Engineer: The target is a DUF3892 domain-containing protein from Mucilaginibacter.

Target sequence: MAVLRQVSCVTKRNYYFDPHEIIKSFGGEYLGFPWELPDYMVLHYIKTGMEKYYVQYGGRKIKIVVASHNGKEYLKAETDDYSPDTLLALPDCDVLKVVR

Starting nanobody, numbered sequentially: QVQLVESGGGLVQAGGSLRLSCAASGSNISEYDVGWYRQAPGKQRELVAAILLYLGIGYADSVKGRFTISRDNAKNTVYLQMNSLKPGDTAVYYCNLLRITDDDDNDYWGQGTQVTVSS

Predicted structure:
């Protein structure tokens, strides 16, 4: 079984052509250590079965899944519709580092 | 049955170095997040360093720049290189393998090795 990781922050691109390209990276804290991975690495680890990722929302673990838009793959919470709104609502990883 | 055996502890003067080893059997360390914890008398056990699969390596602020965690998958062994040791590093050091999945929490510990840093 793939190792399970909580995503608790994202970073966003300053410029994008497609709204589904907004998220640049995914991050969190594991065992008290901050981590951050580019979107394409998270996508790769999900597709190869190396890791699974989730967000905590309303006391529930919601899986992060690969979705497709105009022939391009992107990441969303499993419960999101078209737009990855659950992921976009996460704090920015850079802001979390400053507050800590 | 997974077993972890720590070695390399001992008495050392402040400023000195030690290298801890953790030999694993019964499972491949390459499948786990690996870590070193320590516990001083009367204190809670604290994470010192970890290699997190696909996420990277982390160090506690108190040891950053002085300690280096590493592993040798071929020898199934985890290491902690401890340089510039301070009296505050005195503790029992424990090796840990951790793998949390949808189904299981696999959490294995060694018996510990004593490190004593004299001033």
């Amino acid at each position: 079984m793939a190792v399970l990781r909580q995503v608790s922050c994202v970073t966003k691109r300053n410029y994008y052509f497609d709204p589904h390209e907004i998220i640049k990276s995914f991050g969190g804290e594991y065992l008290g250590f901050p981590w951050e991975l580019p979107d394409y690495m998270v996508l790769h680890y999900i597709k190869t079965g190396m890791e699974k990722y989730y967000v905590q929302y309303g006391g529930r673990k919601i899986k992060i899944v690969v979705a497709s838009h105009n022939g391009k793959e992107y990441l969303k919470a499993e419960t999101d519709d078209y737009s990855p709104d659950t992921l976009l609502a996460l704090p920015d990883c850079d802001v979390l580092k400053v507050v800590r | 049955q997974v077993q972890l055996v720590e070695s390399g502890g001992g008495l050392v003067q402040a400023g000195g170095s030690l290298r801890l080893s953790c030999a694993a059997s019964g499972s491949n360390i390459s499948e786990y997040d690996v870590g070193w914890y320590r516990q001083a008398p009367g204190k809670q056990r604290e994470l010192v360093a970890a290699i997190l699969l696909y996420l990277g390596i982390g160090y506690a602020d108190s040891v950053k720049g002085r300690f280096t965690i590493s592993r040798d998958n071929a020898k199934n062994t985890v290491y902690l290189q401890m340089n510039s040791l301070k009296p505050g590093d005195t503790a029992v050091y424990y090796c840990n393998l951790l793998r949390i999945t949808d189904d299981d929490d696999n959490d294995y510990w060694g018996q510990g090795t004593q490190v004593t840093v004299s001033s």

Analyst: All structures and binding effects here come from computation, not measurement.

Engineer: Round one changes the nanobody at L53->G, L55->V and R99->F. L53's backbone hydrogen-bonds to target R5, L55 rests against target R5 and W35, and R99 bonds to target M1's backbone. A help, a hindrance, or neither?

Analyst: A predicted hindrance, so the starting design remains the template. V55 and F99 make nonpolar contacts, but both hydrogen bonds vanish, as does binder D102's salt bridge to target K52. Those losses may outweigh the packing.

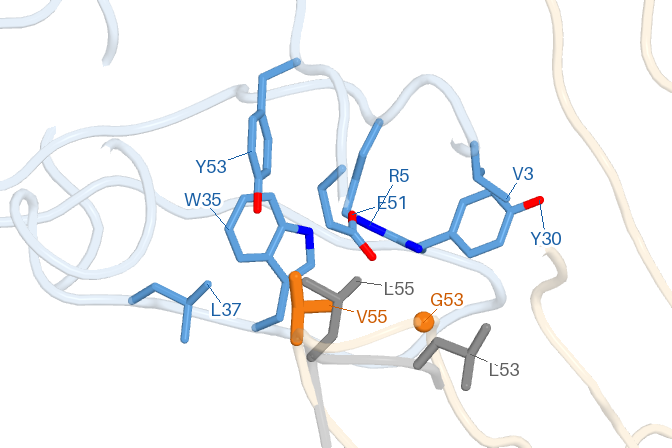
L55->V and L53->G near target R5, W35 and L37, with old side chains gray, new ones orange and target residues blue. Throughout, dashed lines are the polar contacts of just the one model drawn; the text counts only contacts that most of the models share.

Engineer: Next come Y54->F and G58->K. In CDR2, Y54 lies against target Y45, M50 and E51, while G58 grazes target F33. Is this variant a poorer binder?

Analyst: Yes, far poorer in the prediction, with no reliable placement on the target. Either the missing hydroxyl or a charge beside an aromatic ring could be responsible.

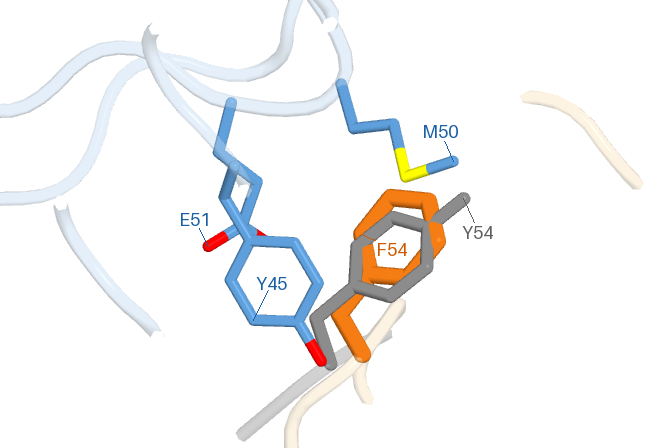
Y54->F beside target Y45, M50 and E51.

Engineer: Suppose the template acquires L53->Q and L55->D, where the leucines meet target R5 and W35. Which way would binding move?

Analyst: Sharply downward, most likely, as the model finds no dependable arrangement. Aspartate might seem suited to arginine, but it probably makes a poor neighbour for the tryptophan.

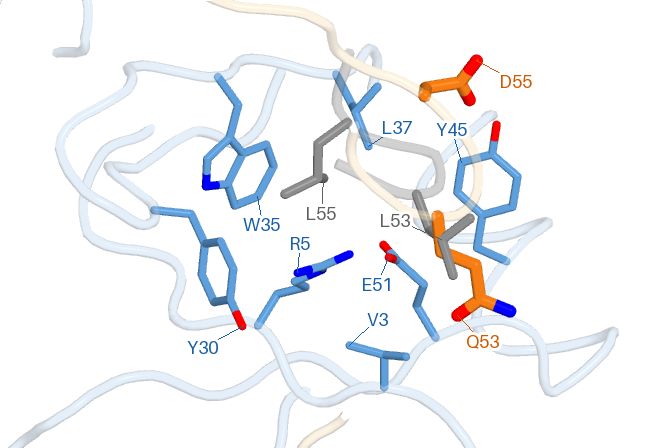
L55->D and L53->Q, overlaid on the template's pose, near target R5 and W35.

Engineer: Say whether D33->Y, A50->L and L98->F hurt or help. D33, in CDR1, forms a salt bridge with target R5 and a hydrogen bond with target Y30. A50 touches target F33, and L98 target L31.

Analyst: They are predicted to hurt badly, leaving the binding position uncertain. Three larger side chains may crowd this patch, and the salt bridge becomes impossible.

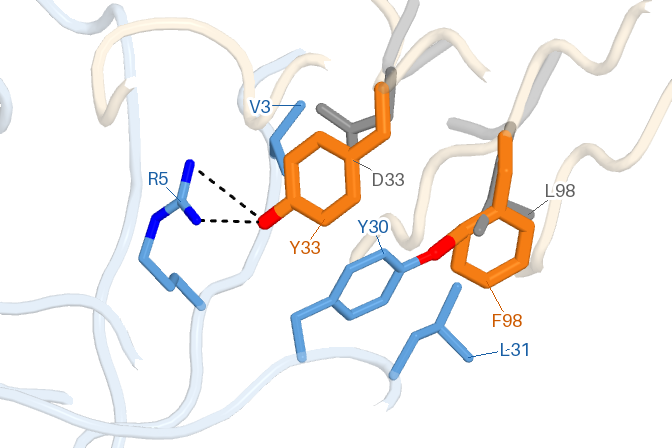
D33->Y and L98->F near target R5, Y30 and L31.

Engineer: L52 sits against target Y30 and F33, L53 bonds to target R5, and Y59 brushes target F33. True or false: L52->I, L53->E and Y59->M would cost binding.

Analyst: True, a large loss is predicted. With no trustworthy complex to inspect, the cause stays open.

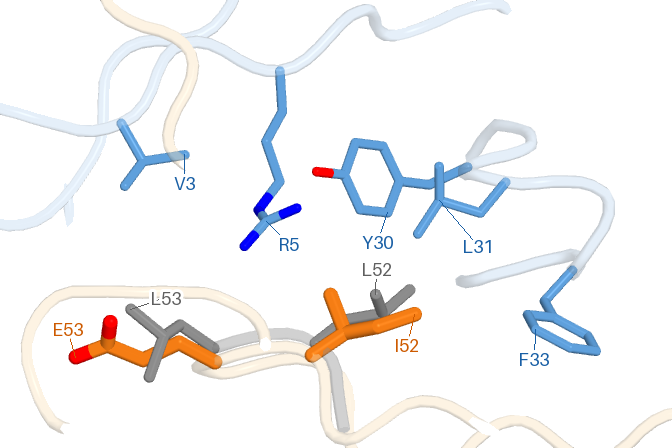
L52->I and L53->E near target R5, Y30 and F33.

Engineer: Do D33->G, Y59->F and I100->P leave binding intact? D33 holds target R5 and Y30, Y59 skims target F33, and I100, in CDR3, pairs backbone to backbone with target L4.

Analyst: No, predicted binding is severely impaired and no clear pose emerges. Proline lacks a backbone NH and could disrupt that pairing, while glycine removes D33's polar contacts.

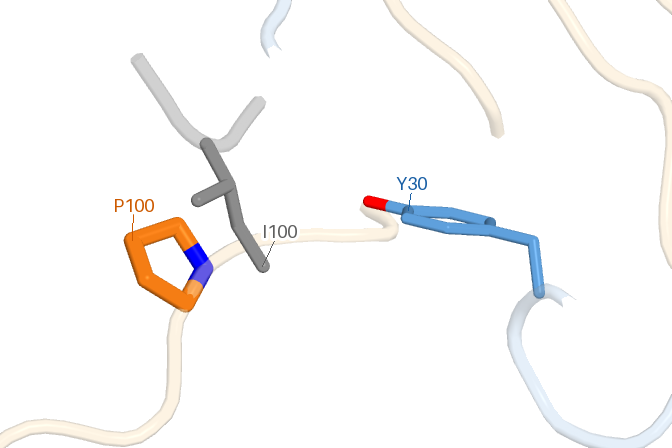
I100->P, overlaid on the template's pose, near target Y30.

Engineer: What is your verdict on L53->K and L98->W, at the contacts with target R5 and L31 respectively?

Analyst: A major hindrance in the model, which cannot place the nanobody with confidence. Lysine might repel the arginine, or tryptophan might be too bulky.

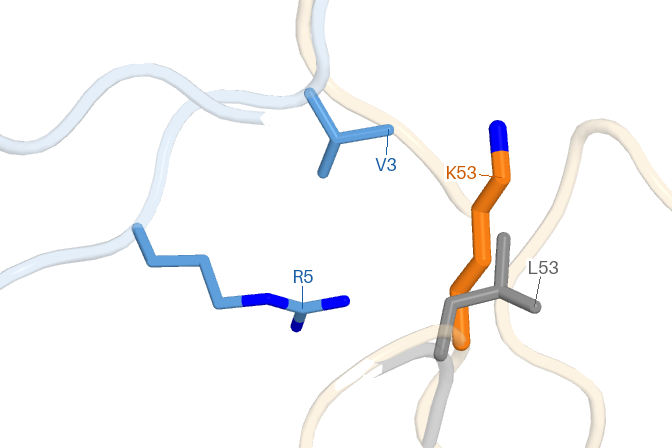
L53->K beside target V3 and R5.

Engineer: D33, L53 and L55 all contact target R5. Does combining D33->Y, L53->Q and L55->V make a poorer binder?

Analyst: Yes, a much poorer one is predicted, without a settled pose. V55 allowed a pose in round one, so suspicion leans toward the other two changes.

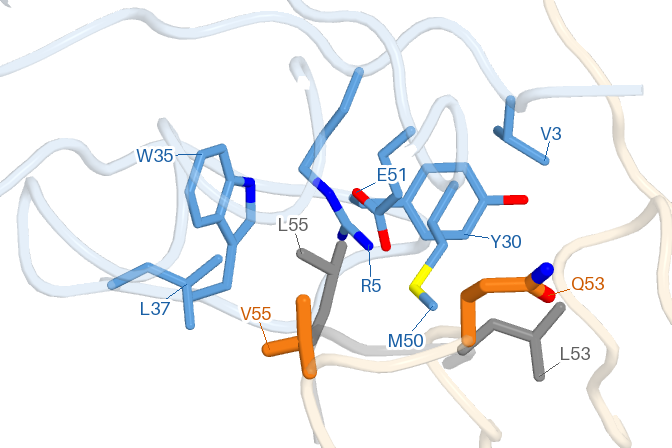
L55->V and L53->Q near target R5, Y30 and W35.

Engineer: Where would Y54->R, G58->F and D105->K send binding? Y54 leans on target Y45, M50 and E51, G58 hardly reaches target F33, and D105 has no steady partner.

Analyst: Strongly upward, the model says, and this becomes the template. R54 keeps those neighbours, adding a salt bridge to target E51 and a hydrogen bond to target M50's backbone. Arginine suits such a site, with a long stem for packing and a charged tip. F58 nestles against target F33 and W35, while binder A50 and L52 draw away from F33. K105 makes no steady contact. Positions 54 and 58 plausibly supply the gain, though neither is isolated.

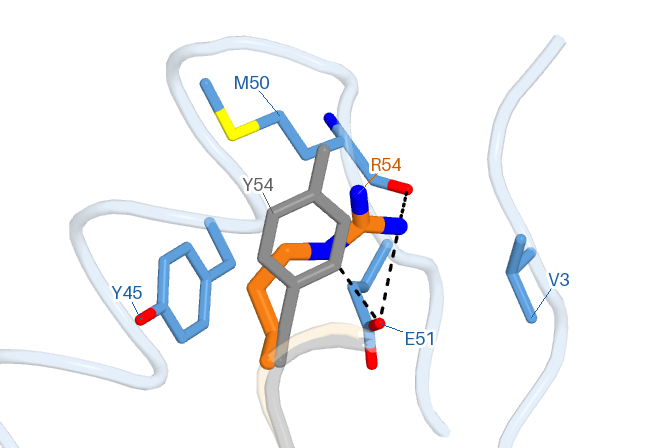
Y54->R beside target Y45, M50 and E51.

Engineer: Do D33->S, L53->S and L55->P hurt or help? D33 still holds target R5 and Y30, L53 now only skims the target, and L55 covers target R5, Y30, W35 and L37.

Analyst: They are expected to hurt greatly, and no credible pose remains. Proline could bend CDR2 while giving up leucine's broad contact.

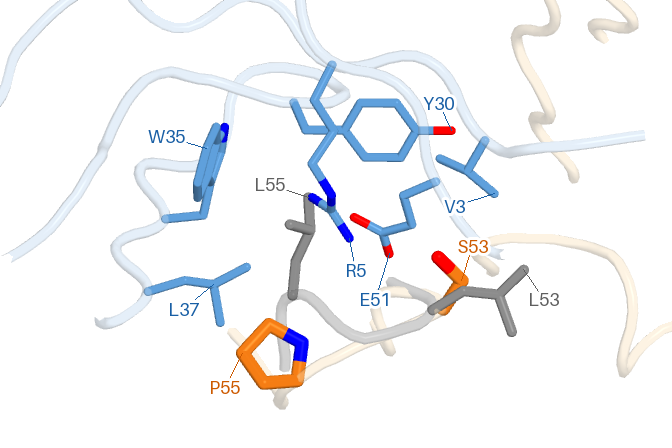
L55->P and L53->S near target R5, W35 and L37.

Engineer: True or false: D33->T, F58->I and T101->S would cost binding. D33 bonds to target R5 and Y30, F58 meets target F33 and W35, and T101 touches target M1.

Analyst: True, the computed loss is large. S101 still touches M1, but T33 merely rests on Y30 and I58 keeps only F33. Binder L47 and L98 both leave target L31, suggesting a generally looser fit.

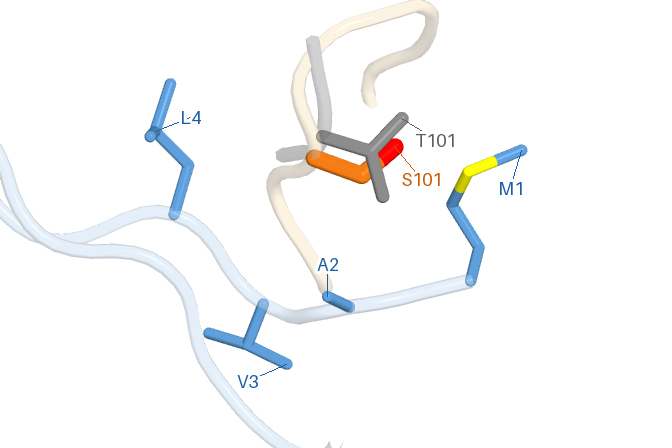
T101->S beside target M1 and A2.

Engineer: T101 lies against target M1, which D103 just brushes. Does binding survive T101->F with D103->L?

Analyst: No, it is predicted to suffer heavily, with the pose unresolved. Larger nonpolar groups may not suit this end of the target chain.

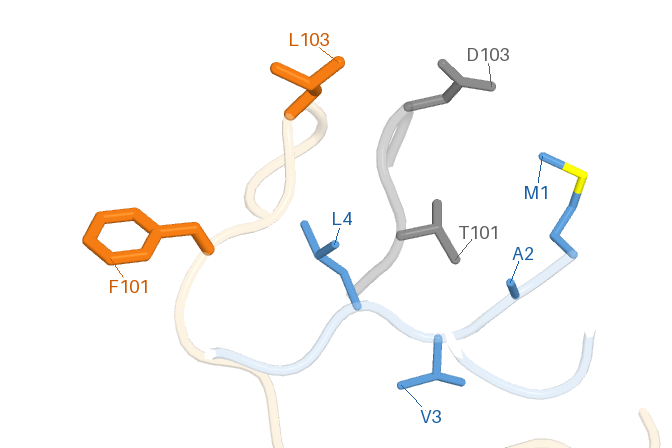
T101->F and D103->L, overlaid on the template's pose, near target M1 and A2.

Engineer: How do you judge D33->L, F58->T and L98->I? The old residues contact target R5 and Y30, F33 and W35, and L31, respectively.

Analyst: A serious predicted hindrance, with no convincing complex. Losing both a carboxylate and an aromatic ring probably strips away useful contacts.

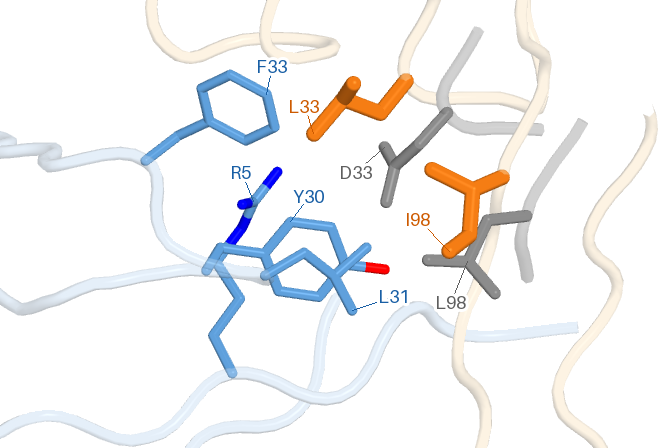
D33->L and L98->I near target R5, Y30 and L31.

Engineer: A50 now grazes target F33, F58 meets target F33 and W35, and T101 touches target M1. Do A50->M, F58->W and T101->H give a poorer binder?

Analyst: Yes, far poorer by prediction. The new methionine reaches target L31, but binder L47 loses it. W58 keeps only F33, and H101 stays on M1. D33's salt bridge and R99's hydrogen bond disappear, so the added bulk may shift the nanobody.

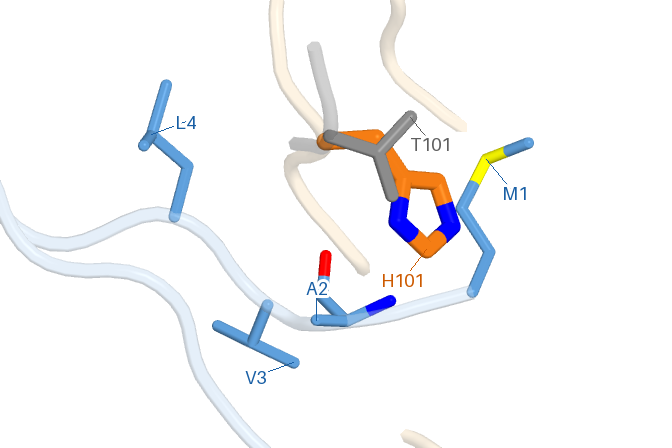
T101->H near target M1, A2 and V3.

Engineer: If the template takes Y59->F, at the edge of target F33, and T101->F, against target M1, which way does binding go?

Analyst: Steeply downward, the model suggests, and the placement is uncertain. Both variants with F101 behave this way, which casts doubt on that ring, although Y59->F also appeared in an earlier loss.

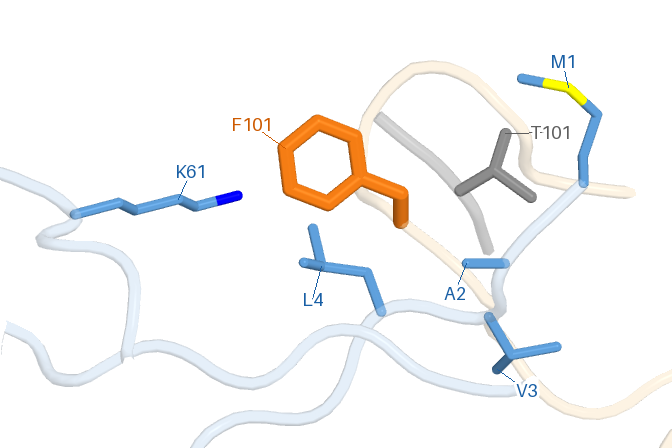
T101->F, overlaid on the template's pose, near target M1 and A2.

Engineer: Would L53->Y with F58->I hurt or help? L53 lightly touches target V3, R5 and E51, and F58 lies on target F33 and W35.

Analyst: The pair is predicted to hurt. Y53 presses on V3 and bonds to R5 through its backbone, while I58 keeps only F33. Losing D33's salt bridge and L47's contact with target L31 may outweigh those gains.

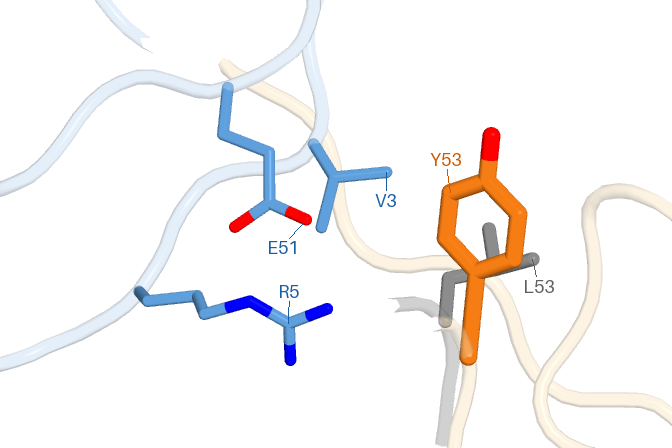
L53->Y beside target V3, R5 and E51.

Engineer: L52 rests on target Y30, and D102 forms a salt bridge with target K52. True or false: L52->I and D102->E would cost binding.

Analyst: False, predicted binding improves, and this is the new template. I52 keeps Y30, and E102 pairs with both target K52 and K63. Glutamate's extra carbon plausibly supplies the reach, though isoleucine may contribute. Binder T101 also gains target A2. The gain comes despite F58 leaving target W35 and L55 leaving Y30.

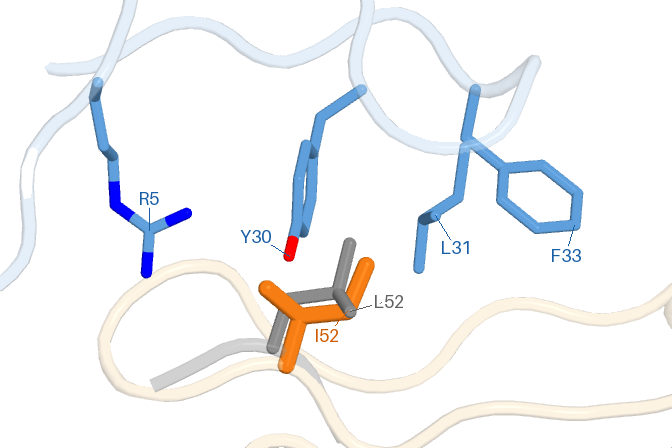
L52->I near target Y30, L31 and F33.

Engineer: Do L98->F and I100->Y leave binding intact? L98 touches target L31, and I100 shares a backbone hydrogen bond with target L4.

Analyst: No, they impair it in the model. Y100 keeps the bond and adds packing on L4, but F98 trades L31 for target Y30, and binder R99 loses target V3. The rings may fit this stretch less well.

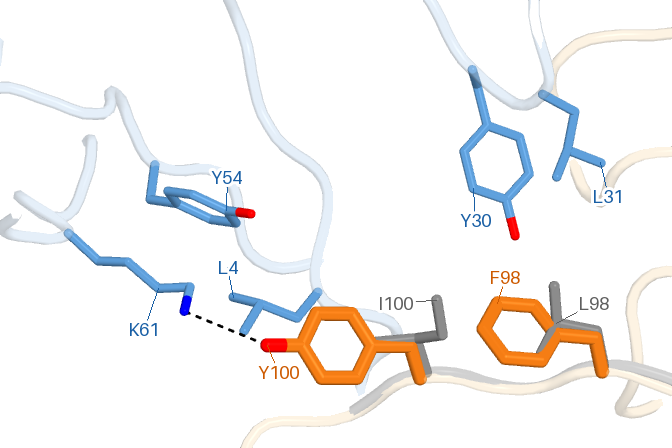
I100->Y and L98->F near target L4, Y30 and L31.

Engineer: Your verdict on R54->H, F58->G and D103->E? R54 lies along target Y45 and M50 and pairs with E51, though it is close to the like-charged target R5. F58 touches target F33, and D103 target M1.

Analyst: A predicted hindrance, so the template stands. H54 keeps the packing but offers E51 a hydrogen bond in place of the salt bridge. G58 scarcely reaches F33, and E103 stays on M1. Weaker pairing and the missing ring are likely causes.

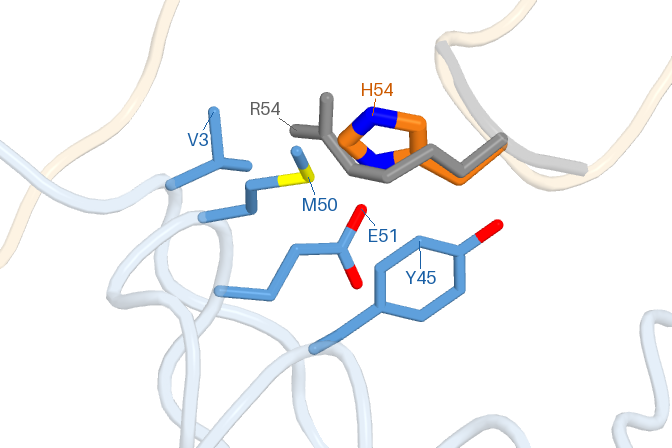
R54->H beside target Y45, M50 and E51.

Engineer: Which design is best overall?

Analyst: The one carrying L52->I, Y54->R, G58->F, D102->E and D105->K. Its modelled interface is confident, and it is predicted to bind far better than the starting nanobody.

Final sequence: QVQLVESGGGLVQAGGSLRLSCAASGSNISEYDVGWYRQAPGKQRELVAAIILRLGIFYADSVKGRFTISRDNAKNTVYLQMNSLKPGDTAVYYCNLLRITEDDKNDYWGQGTQVTVSS

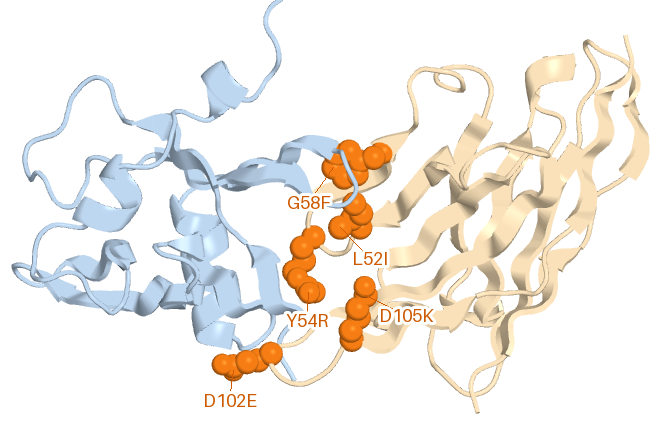
The final complex, with the target pale blue, the binder pale orange and side chains that differ from the start as orange spheres.

Engineer: What does this target want from a binder?

Analyst: The predictions favor nonpolar packing combined with well-placed charges. Binder L47, I52, F58 and L98 cover the patch formed by target Y30, L31 and F33, while L55 lies on target R5, W35 and L37. Position 54 favors a long positive side chain for target E51, and position 102 a long acidic one for target K52 and K63. Aspartate seems to suit position 33, bonding to target Y30, although its salt bridge to R5 is absent from the final model. Backbone hydrogen bonds join binder L53 to target R5 and I100 to target L4, and R99 holds target M1's backbone.

They argue against proline at 55 or 100, extra bulk at 50, 98 or 101, and replacing D33, L53 or F58. Every change came with others, so these preferences are inferences about individual positions.